The target was an ACT domain protein from Bacillota.

Target sequence: MEKINFYLINASIVPDIYKKVITAKSLLASGKAKSASQAAKMADISRSAYYKYKDAIFEYHGDDSSDTATINAKLMDNAGVLSSLMNELYKAGANVLSVNQSVPIHSVADVSVTVQIAEMTATKQELLNSIKEIDGVNSVVLS

Starting minibinder: GRRRASLRTFYRLFNFFKQVAGEALRAAGASPREISSFFYAFAAAFDKLRRGRGPRELRAILERYKKYLSPEDYEELESAVDELARAQ

In silico complex, binder last:
Amino acid sequence: MEKINFYLINASIVPDIYKKVITAKSLLASGKAKSASQAAKMADISRSAYYKYKDAIFEYHGDDSSDTATINAKLMDNAGVLSSLMNELYKAGANVLSVNQSVPIHSVADVSVTVQIAEMTATKQELLNSIKEIDGVNSVVLS
Amino acid sequence: GRRRASLRTFYRLFNFFKQVAGEALRAAGASPREISSFFYAFAAAFDKLRRGRGPRELRAILERYKKYLSPEDYEELESAVDELARAQ
């Protein structure tokens, strides 16, 4: 039997404390939490539990070439804004798999774009920065 | 056609195209790049419709991707384009 440094475990049977550690790591990485202490508190774990497990437990995402991402944006209801967003995705090498756009409320539409990032030539942050520069993009997040 | 055709009509057409054509392309085995090219071309064509331009670009998209569409899907999408054109 080969020695393994890590195991893959179905998330449905993972103890809650480990799921909370992953949540805290995500909150810190996204900027929703400004410190490890805040992230731990938001995820309902102690700071000591966070540090105990943070380097031992990771989400498995599989092959990056098969990974998808979701872009959630609030777009002004102006002609050209959606196509400019799509053009930035195309230039970055992201393959658009689906688009969902709400009917605008107060001239703002919620847009969700699912993309395959397999051949993306830009970093996620470079893409977000490019999208933020589009006239008519009020906000954008990548998840 | 009125430039002020309801936003609901424009977004209904957008969602209809997304649903019918996107599913058809996936079911026919179109590559992710071909699916992405469809959404890019559709978004650009839809923007022109919202600016009060005619539906010529949407009709061109239908012809370009016709090989992925059943006759029924093609007819439904073409009818939707015609409906939008009458609303302008």
């Amino acid at each position: 039997m080969e020695k393994i440094n890590f195991y893959l475990i179905n998330a449905s049977i993972v103890p809650d404390i480990y799921k909370k550690v992953i949540t805290a790591k995500s909150l810190l990485a996204s900027g929703k939490a400004k410190s490890a202490s805040q992230a731990a508190k938001m995820a309902d774990i102690s700071r000591s539990a966070y540090y105990k497990y943070k380097d031992a437990i990771f989400e498995y995402h599989g092959d990056d070439s098969s990974d998808t991402a979701t872009i959630n944006a609030k777009l002004m209801d102006n002609a050209g804004v959606l196509s400019s967003l799509m053009n930035e995705l195309y230039k970055a090498g992201a393959n658009v798999l689906s688009v969902n756009q709400s009917v605008p409320i107060h001239s703002v539409a919620d847009v969700s774009v699912t993309v395959q990032i397999a051949e993306m030539t830009a970093t996620k942050q470079e893409l977000l920065n490019s999208i933020k520069e589009i006239d008519g993009v009020n906000s954008v997040v990548l998840s | 056609g009125r430039r002020r055709a309801s936003l609901r009509t424009f977004y209904r057409l957008f969602n209809f195209f997304k649903q019918v054509a996107g599913e058809a392309l996936r079911a026919a085995g179109a590559s992710p790049r071909e699916i992405s090219s469809f959404f890019y071309a559709f978004a650009a064509a839809f923007d022109k419709l919202r600016r009060g331009r005619g539906p010529r670009e949407l009709r061109a998209i239908l012809e370009r991707y016709k090989k992925y569409l059943s006759p029924e899907d093609y007819e439904e999408l073409e009818s939707a384009v015609d409906e939008l054109a009458r609303a302008q």

Every structure and outcome here was computed, and none rests on a binding measurement.

The first candidate was F39Y. When it was modeled, the complex was destabilized. Binder residue F39, on helix 2, lay against the target strand at V96, L97, S98 and V99, and tyrosine kept those contacts. Elsewhere, the binder's Y11 lost a hydrogen bond to the target's Q101. The added hydroxyl may have suited this largely nonpolar patch poorly, but the local contacts showed no clear cause. The starting sequence remained the working design.

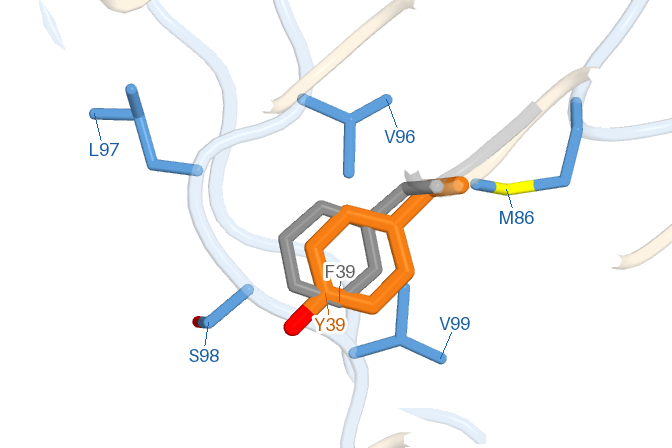
F39Y beside target M86 and V96 to V99, with the old side chain gray, the new one orange and target residues blue. Only one of the repeated predictions is pictured each time, with dashes for its possible hydrogen bonds; the text goes by what most predictions agree on, which may be fewer bonds.

Next came Y11M, and the bottom line was far poorer predicted binding. On helix 1, Y11 had hydrogen-bonded to the target's D77 and Q101 while resting against the stretch from Q101 to P104. With methionine, the binder could no longer be placed reliably. A flexible chain probably could not replace a flat ring with a polar tip, so Y11 stayed.

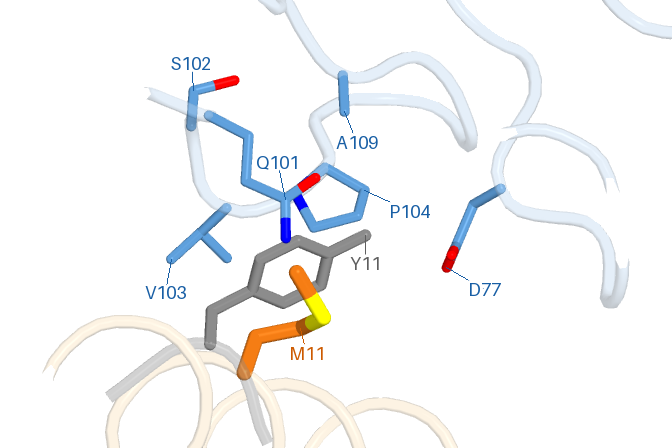
Y11M near target D77, Q101 to P104 and A109.

Should the binder carry A43V, the model said, its affinity would rise. A43, on helix 2, touched L82 and S83 of the target helix. Valine kept both and reached M86, suggesting that its extra methyl groups filled spare hydrophobic space. The binder's S36 also gained a backbone-to-backbone hydrogen bond with target V96, although its Y11 lost the bond to Q101 and its Y40 left N87. A43V entered the working design.

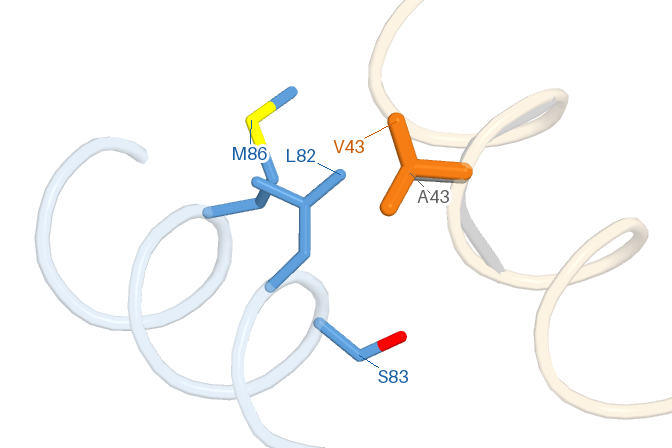
A43V against target L82, S83 and M86, with the old binder laid onto the new pose.

For F14D, the computed guess was weaker binding. The ring of F14, on helix 1, had leaned on the target's Q101, which aspartate only grazed, and the binder's K18 lost its hydrogen bond to target N100. A negative charge near the target's nonpolar L82 may have been costly to shield from water. The change was dropped.

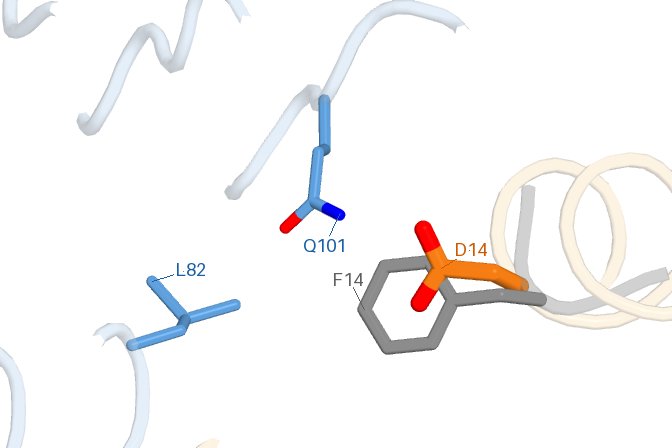
F14D near target L82 and Q101.

Calculations on R33K+F39Y+R50M indicated a roughly neutral effect on complex formation. All three sat on helix 2. R33 had only brushed the target's N95, whereas lysine formed a salt bridge with E119. Tyrosine covered the same strand as F39, and M50 exchanged arginine's salt bridge to D77 for nonpolar contact with A79. Since F39Y alone had been unfavorable, the other changes may have offset it. None was adopted from this candidate.

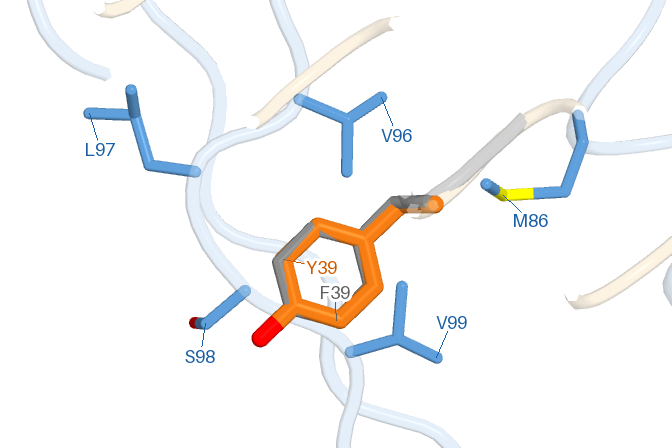
F39Y beside target M86 and V96 to V99.

When E23K was modeled, the complex became less stable. Neither glutamate nor lysine at this helix 1 position made lasting contact with the target, so contacts did not explain the result. Reversing the charge might have disturbed longer-range electrostatics or the binder's own helix. E23 was retained.

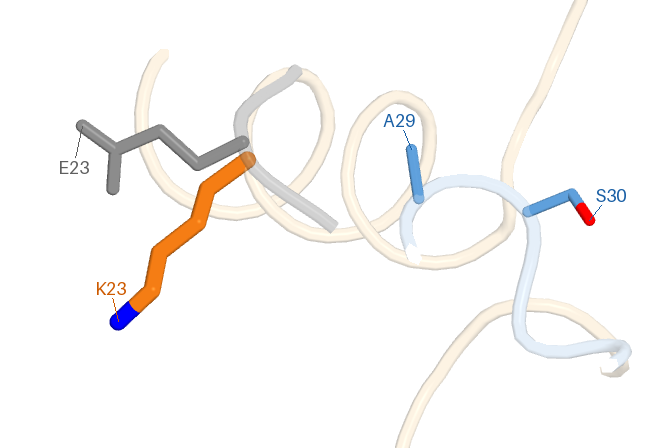
E23K with target A29 and S30.

The bottom line on A27S+F39I+E72D was poorer predicted binding. Binder positions 27, on helix 1, and 72, on helix 4, had no persistent target contact before or after. Isoleucine reached the same strand residues as F39, though a branched chain may have fitted them less closely than a flat ring. The loss could not be assigned to any one change, and all were discarded.

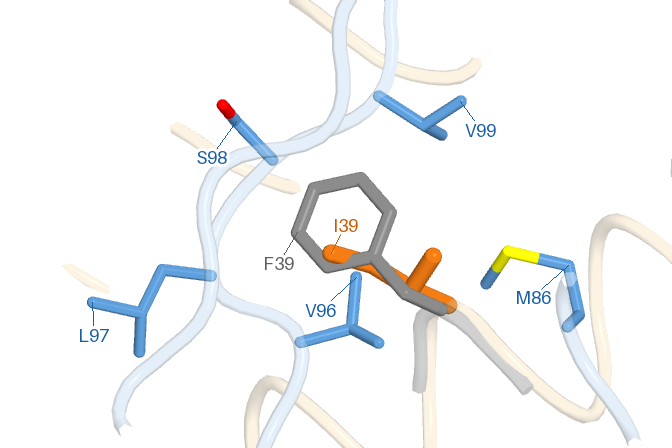
F39I beside target M86 and V96 to V99.

With Y11N+R50L+D73E, affinity was expected to fall sharply. No dependable binding arrangement emerged. Y11 had supplied a hydrogen bond to the target's D77 and contact with Q101, V103 and P104, while R50 had paired with D77. D73, on helix 4, had no regular target partner. Given Y11M, losing the tyrosine was the likeliest cause, although this candidate did not isolate it. The working design stood.

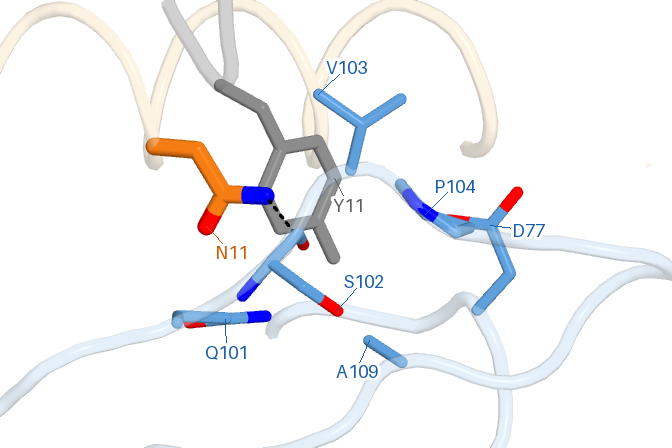
Y11N near target D77, Q101 to P104 and A109.

The model's guess was that R3W weakened binding. Near the start of helix 1, neither arginine nor tryptophan engaged the target consistently, but the binder's Y11 lost contact with target V103. The effect seemed indirect, and its cause was unclear. R3 was kept.

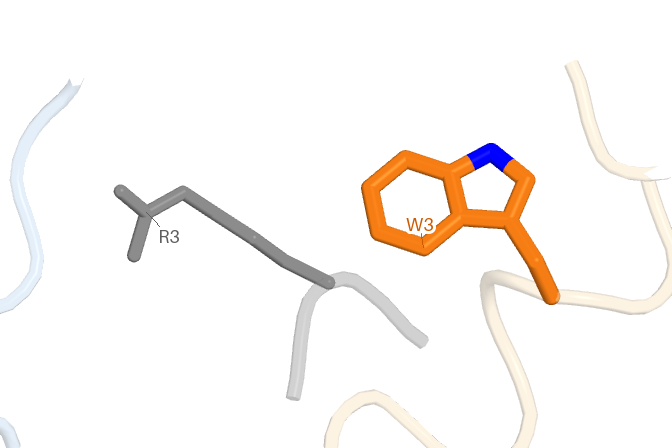
R3W, with the old binder laid onto the new pose and no target residue close enough to draw.

Our calculations indicated that F39V strongly disfavored complex formation. Valine touched the target's M86 and V96 but gave up L97, S98 and V99. It was apparently too short to lie along the strand as phenylalanine did. The residue that had helped at position 43 thus fared badly one helical turn away, and F39 remained.

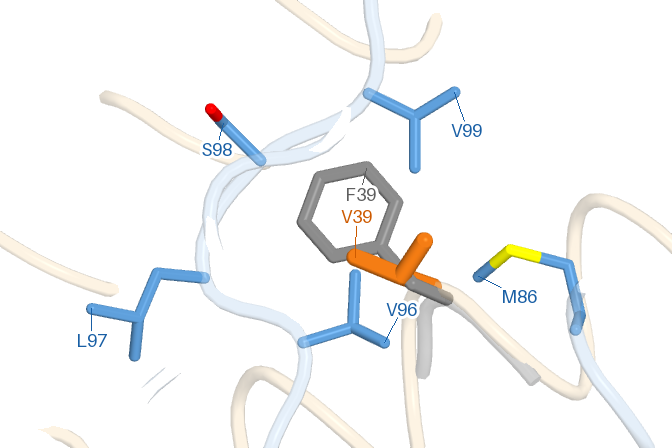
F39V beside target M86 and V96 to V99.

When D47R was modeled, the complex was severely destabilized. D47, on helix 2, had accepted a hydrogen bond from the backbone of target G80 and rested against S83. With arginine, the prediction settled on no trustworthy pose. The start of a helix exposes backbone NH groups and tends to welcome a small acid, so a long, positive side chain probably fitted this spot poorly. The change was rejected.

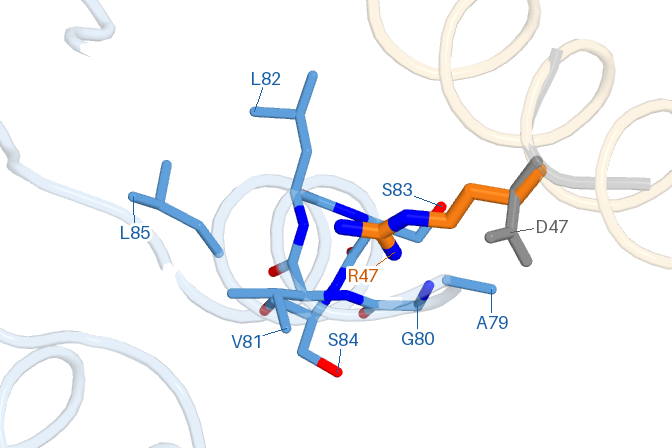
D47R near target A79 to L85, with the variant laid onto the earlier design's pose.

For E23Q, the bottom line was essentially unaffected binding in the model. Glutamine, like glutamate, made no sustained target contact. Read alongside E23K, this suggested that the negative charge was dispensable and that something about lysine, perhaps its positive charge, had caused the earlier loss. The working design kept E23.

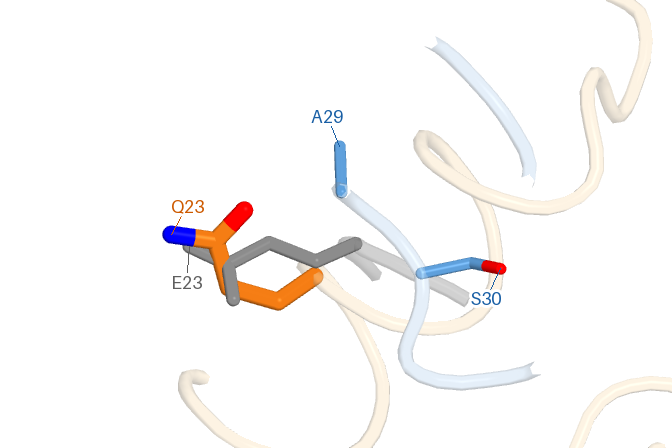
E23Q with target A29 and S30.

Should the binder carry F14S+K18M+R33K, its affinity was predicted to rise. S14 only skimmed the target's Q101, where the ring had packed. On helix 1, M18 kept lysine's contact with V99 but lost its hydrogen bonds to the V99 backbone and N100. K33 lightly touched N95 and E119.

These contacts did not explain the gain, and no single change could be credited. Methionine may have suited the nonpolar V99 better than a charged residue did. The result also suggested that F14D had suffered from more than the missing ring. All three changes joined A43V in the working design.

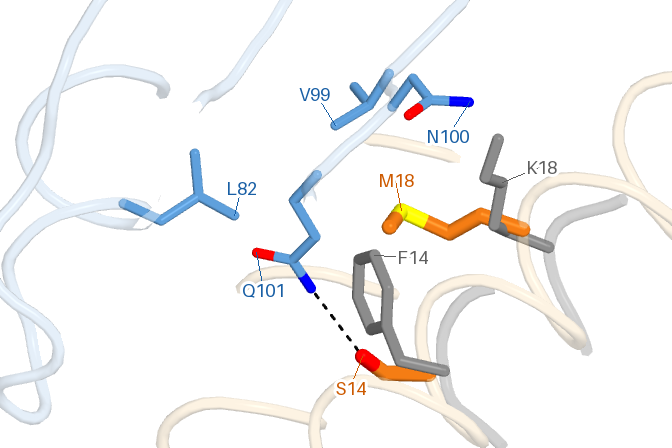
K18M and F14S near target L82, V99, N100 and Q101.

The computed guess for S36T+F39L+R50H was much weaker binding. On helix 2, T36 still hydrogen-bonded to the backbone of target V96, but lost serine's backbone-to-backbone bond there and its contact with N95. L39 held only V96, and the binder's I35 slipped off L97. Position 50 made only faint contact before and after. New contacts from binder N15 to target N100 and from binder K33 to target N95 did not compensate. A loosened grip on the strand was a plausible cause, echoing F39V, and the set was abandoned.

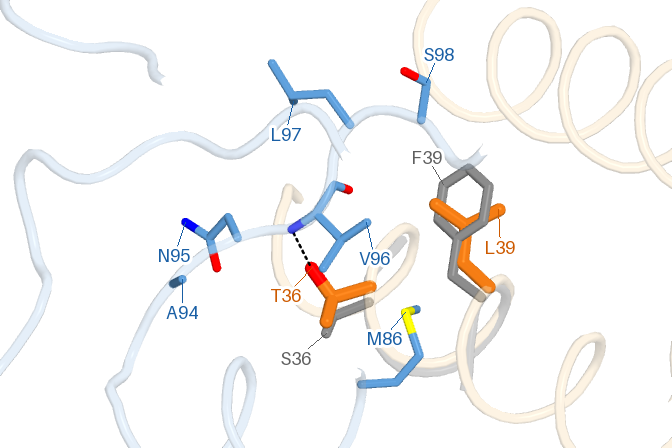
F39L and S36T near target M86 and A94 to S98, with the old binder laid onto the new pose.

Calculations indicated that D47A was about neutral toward complex formation. Alanine gave up the hydrogen bond to the backbone of target G80 and only brushed A79, G80 and S83. That bond was apparently expendable, which suggested that D47R had failed through added bulk or positive charge more than through loss of the acid. With no gain, D47 stayed.

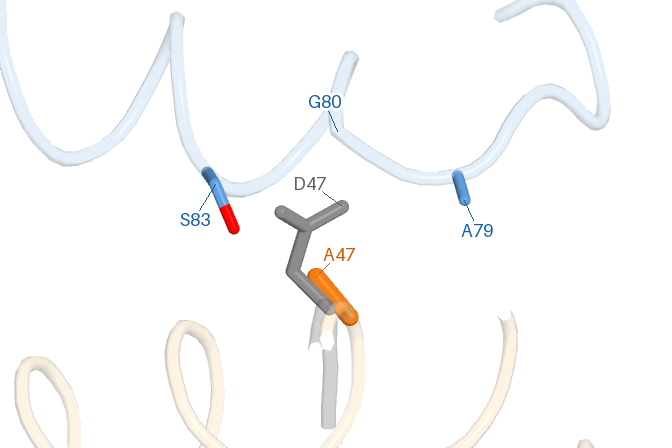
D47A near target A79, G80 and S83.

When F39W was modeled, the complex lost stability. Tryptophan kept contact with the target's V96, S98 and V99, and traded packing against L97 for a hydrogen bond to its backbone. Meanwhile, the binder's M18 came away from V99. The larger ring may have displaced its neighbor, costing more than the new bond returned. F39 was again retained.

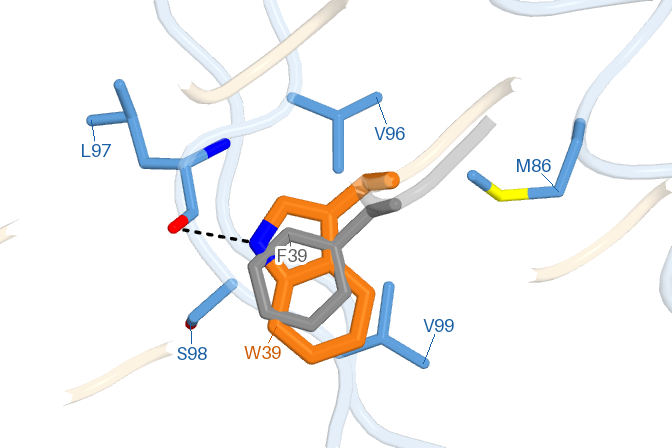
F39W beside target M86 and V96 to V99, with the old binder laid onto the new pose.

The bottom line on F46Q was improved predicted binding. F46, on helix 2, had scarcely reached the target's Q101, and glutamine made only light contact with Q101 and L82. The visible gains lay elsewhere: binder Y40 packed against target L89 and hydrogen-bonded to its backbone, while binder D47 bonded to target S83. Removing a bulky ring may have let helix 2 seat better against the target helix. F46Q was carried forward.

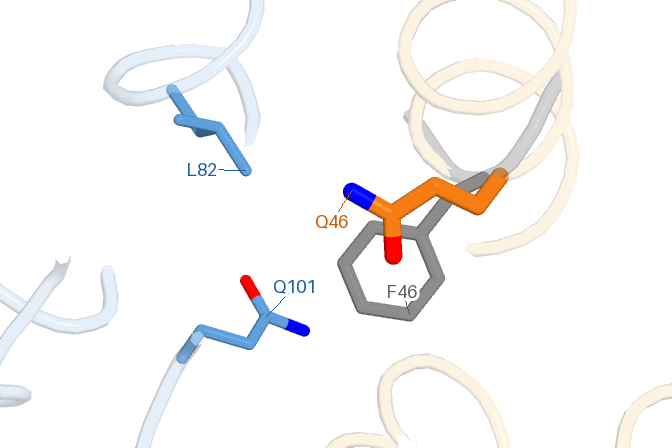
F46Q near target L82 and Q101.

With R50M alone, affinity was expected to hold about steady. Methionine kept arginine's contacts with the target loop at N78 and A79 but lost its hydrogen bond to the D77 backbone. The binder's Y11 picked up a bond to that backbone and its R51 met A79. Against this, Y11 left target A109, and the recently gained hydrogen bonds of Y40 and D47 disappeared. These shifts appeared to balance, and R50 was kept.

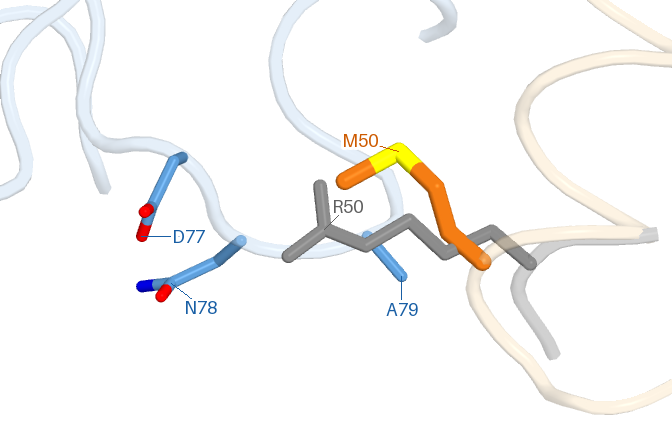
R50M near target D77, N78 and A79.

The best design overall carried F14S+K18M+R33K+A43V+F46Q. It was predicted to bind far better than the starting sequence, with a confidently modeled interface.

Final minibinder: GRRRASLRTFYRLSNFFMQVAGEALRAAGASPKEISSFFYAFVAAQDKLRRGRGPRELRAILERYKKYLSPEDYEELESAVDELARAQ

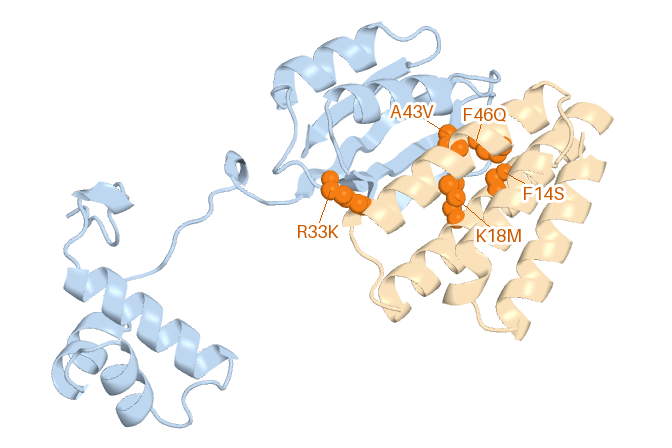
The final complex, with the target pale blue, the binder pale orange and side chains that differ from the start as orange spheres.

For this target, the predictions favored a binder built around two aromatic residues. Y11 lay against the target's D77, Q101, V103, P104 and A109, and both candidates lacking it lost a reliable pose. F39 spanned the target strand from V96 to V99, and no smaller, larger or more polar replacement improved on it. Beside it, the small S36 hydrogen-bonded to the V96 backbone. On the target helix, the predictions favored a compact hydrophobic residue at binder position 43, where valine met L82, S83 and M86. Y40, which was never varied, covered M86, L89 and Y90 and bonded to the nearby backbone.

Around this core, the models preferred glutamine to phenylalanine at binder position 46, and favored S14, M18 and K33 as a group. Position 47 accepted a small residue, either aspartate or alanine, and position 50 accepted arginine or methionine. The predictions argued against arginine at 47, aspartate at 14, lysine at 23 and tryptophan at 3, and above all against giving up the ring at 11 or 39.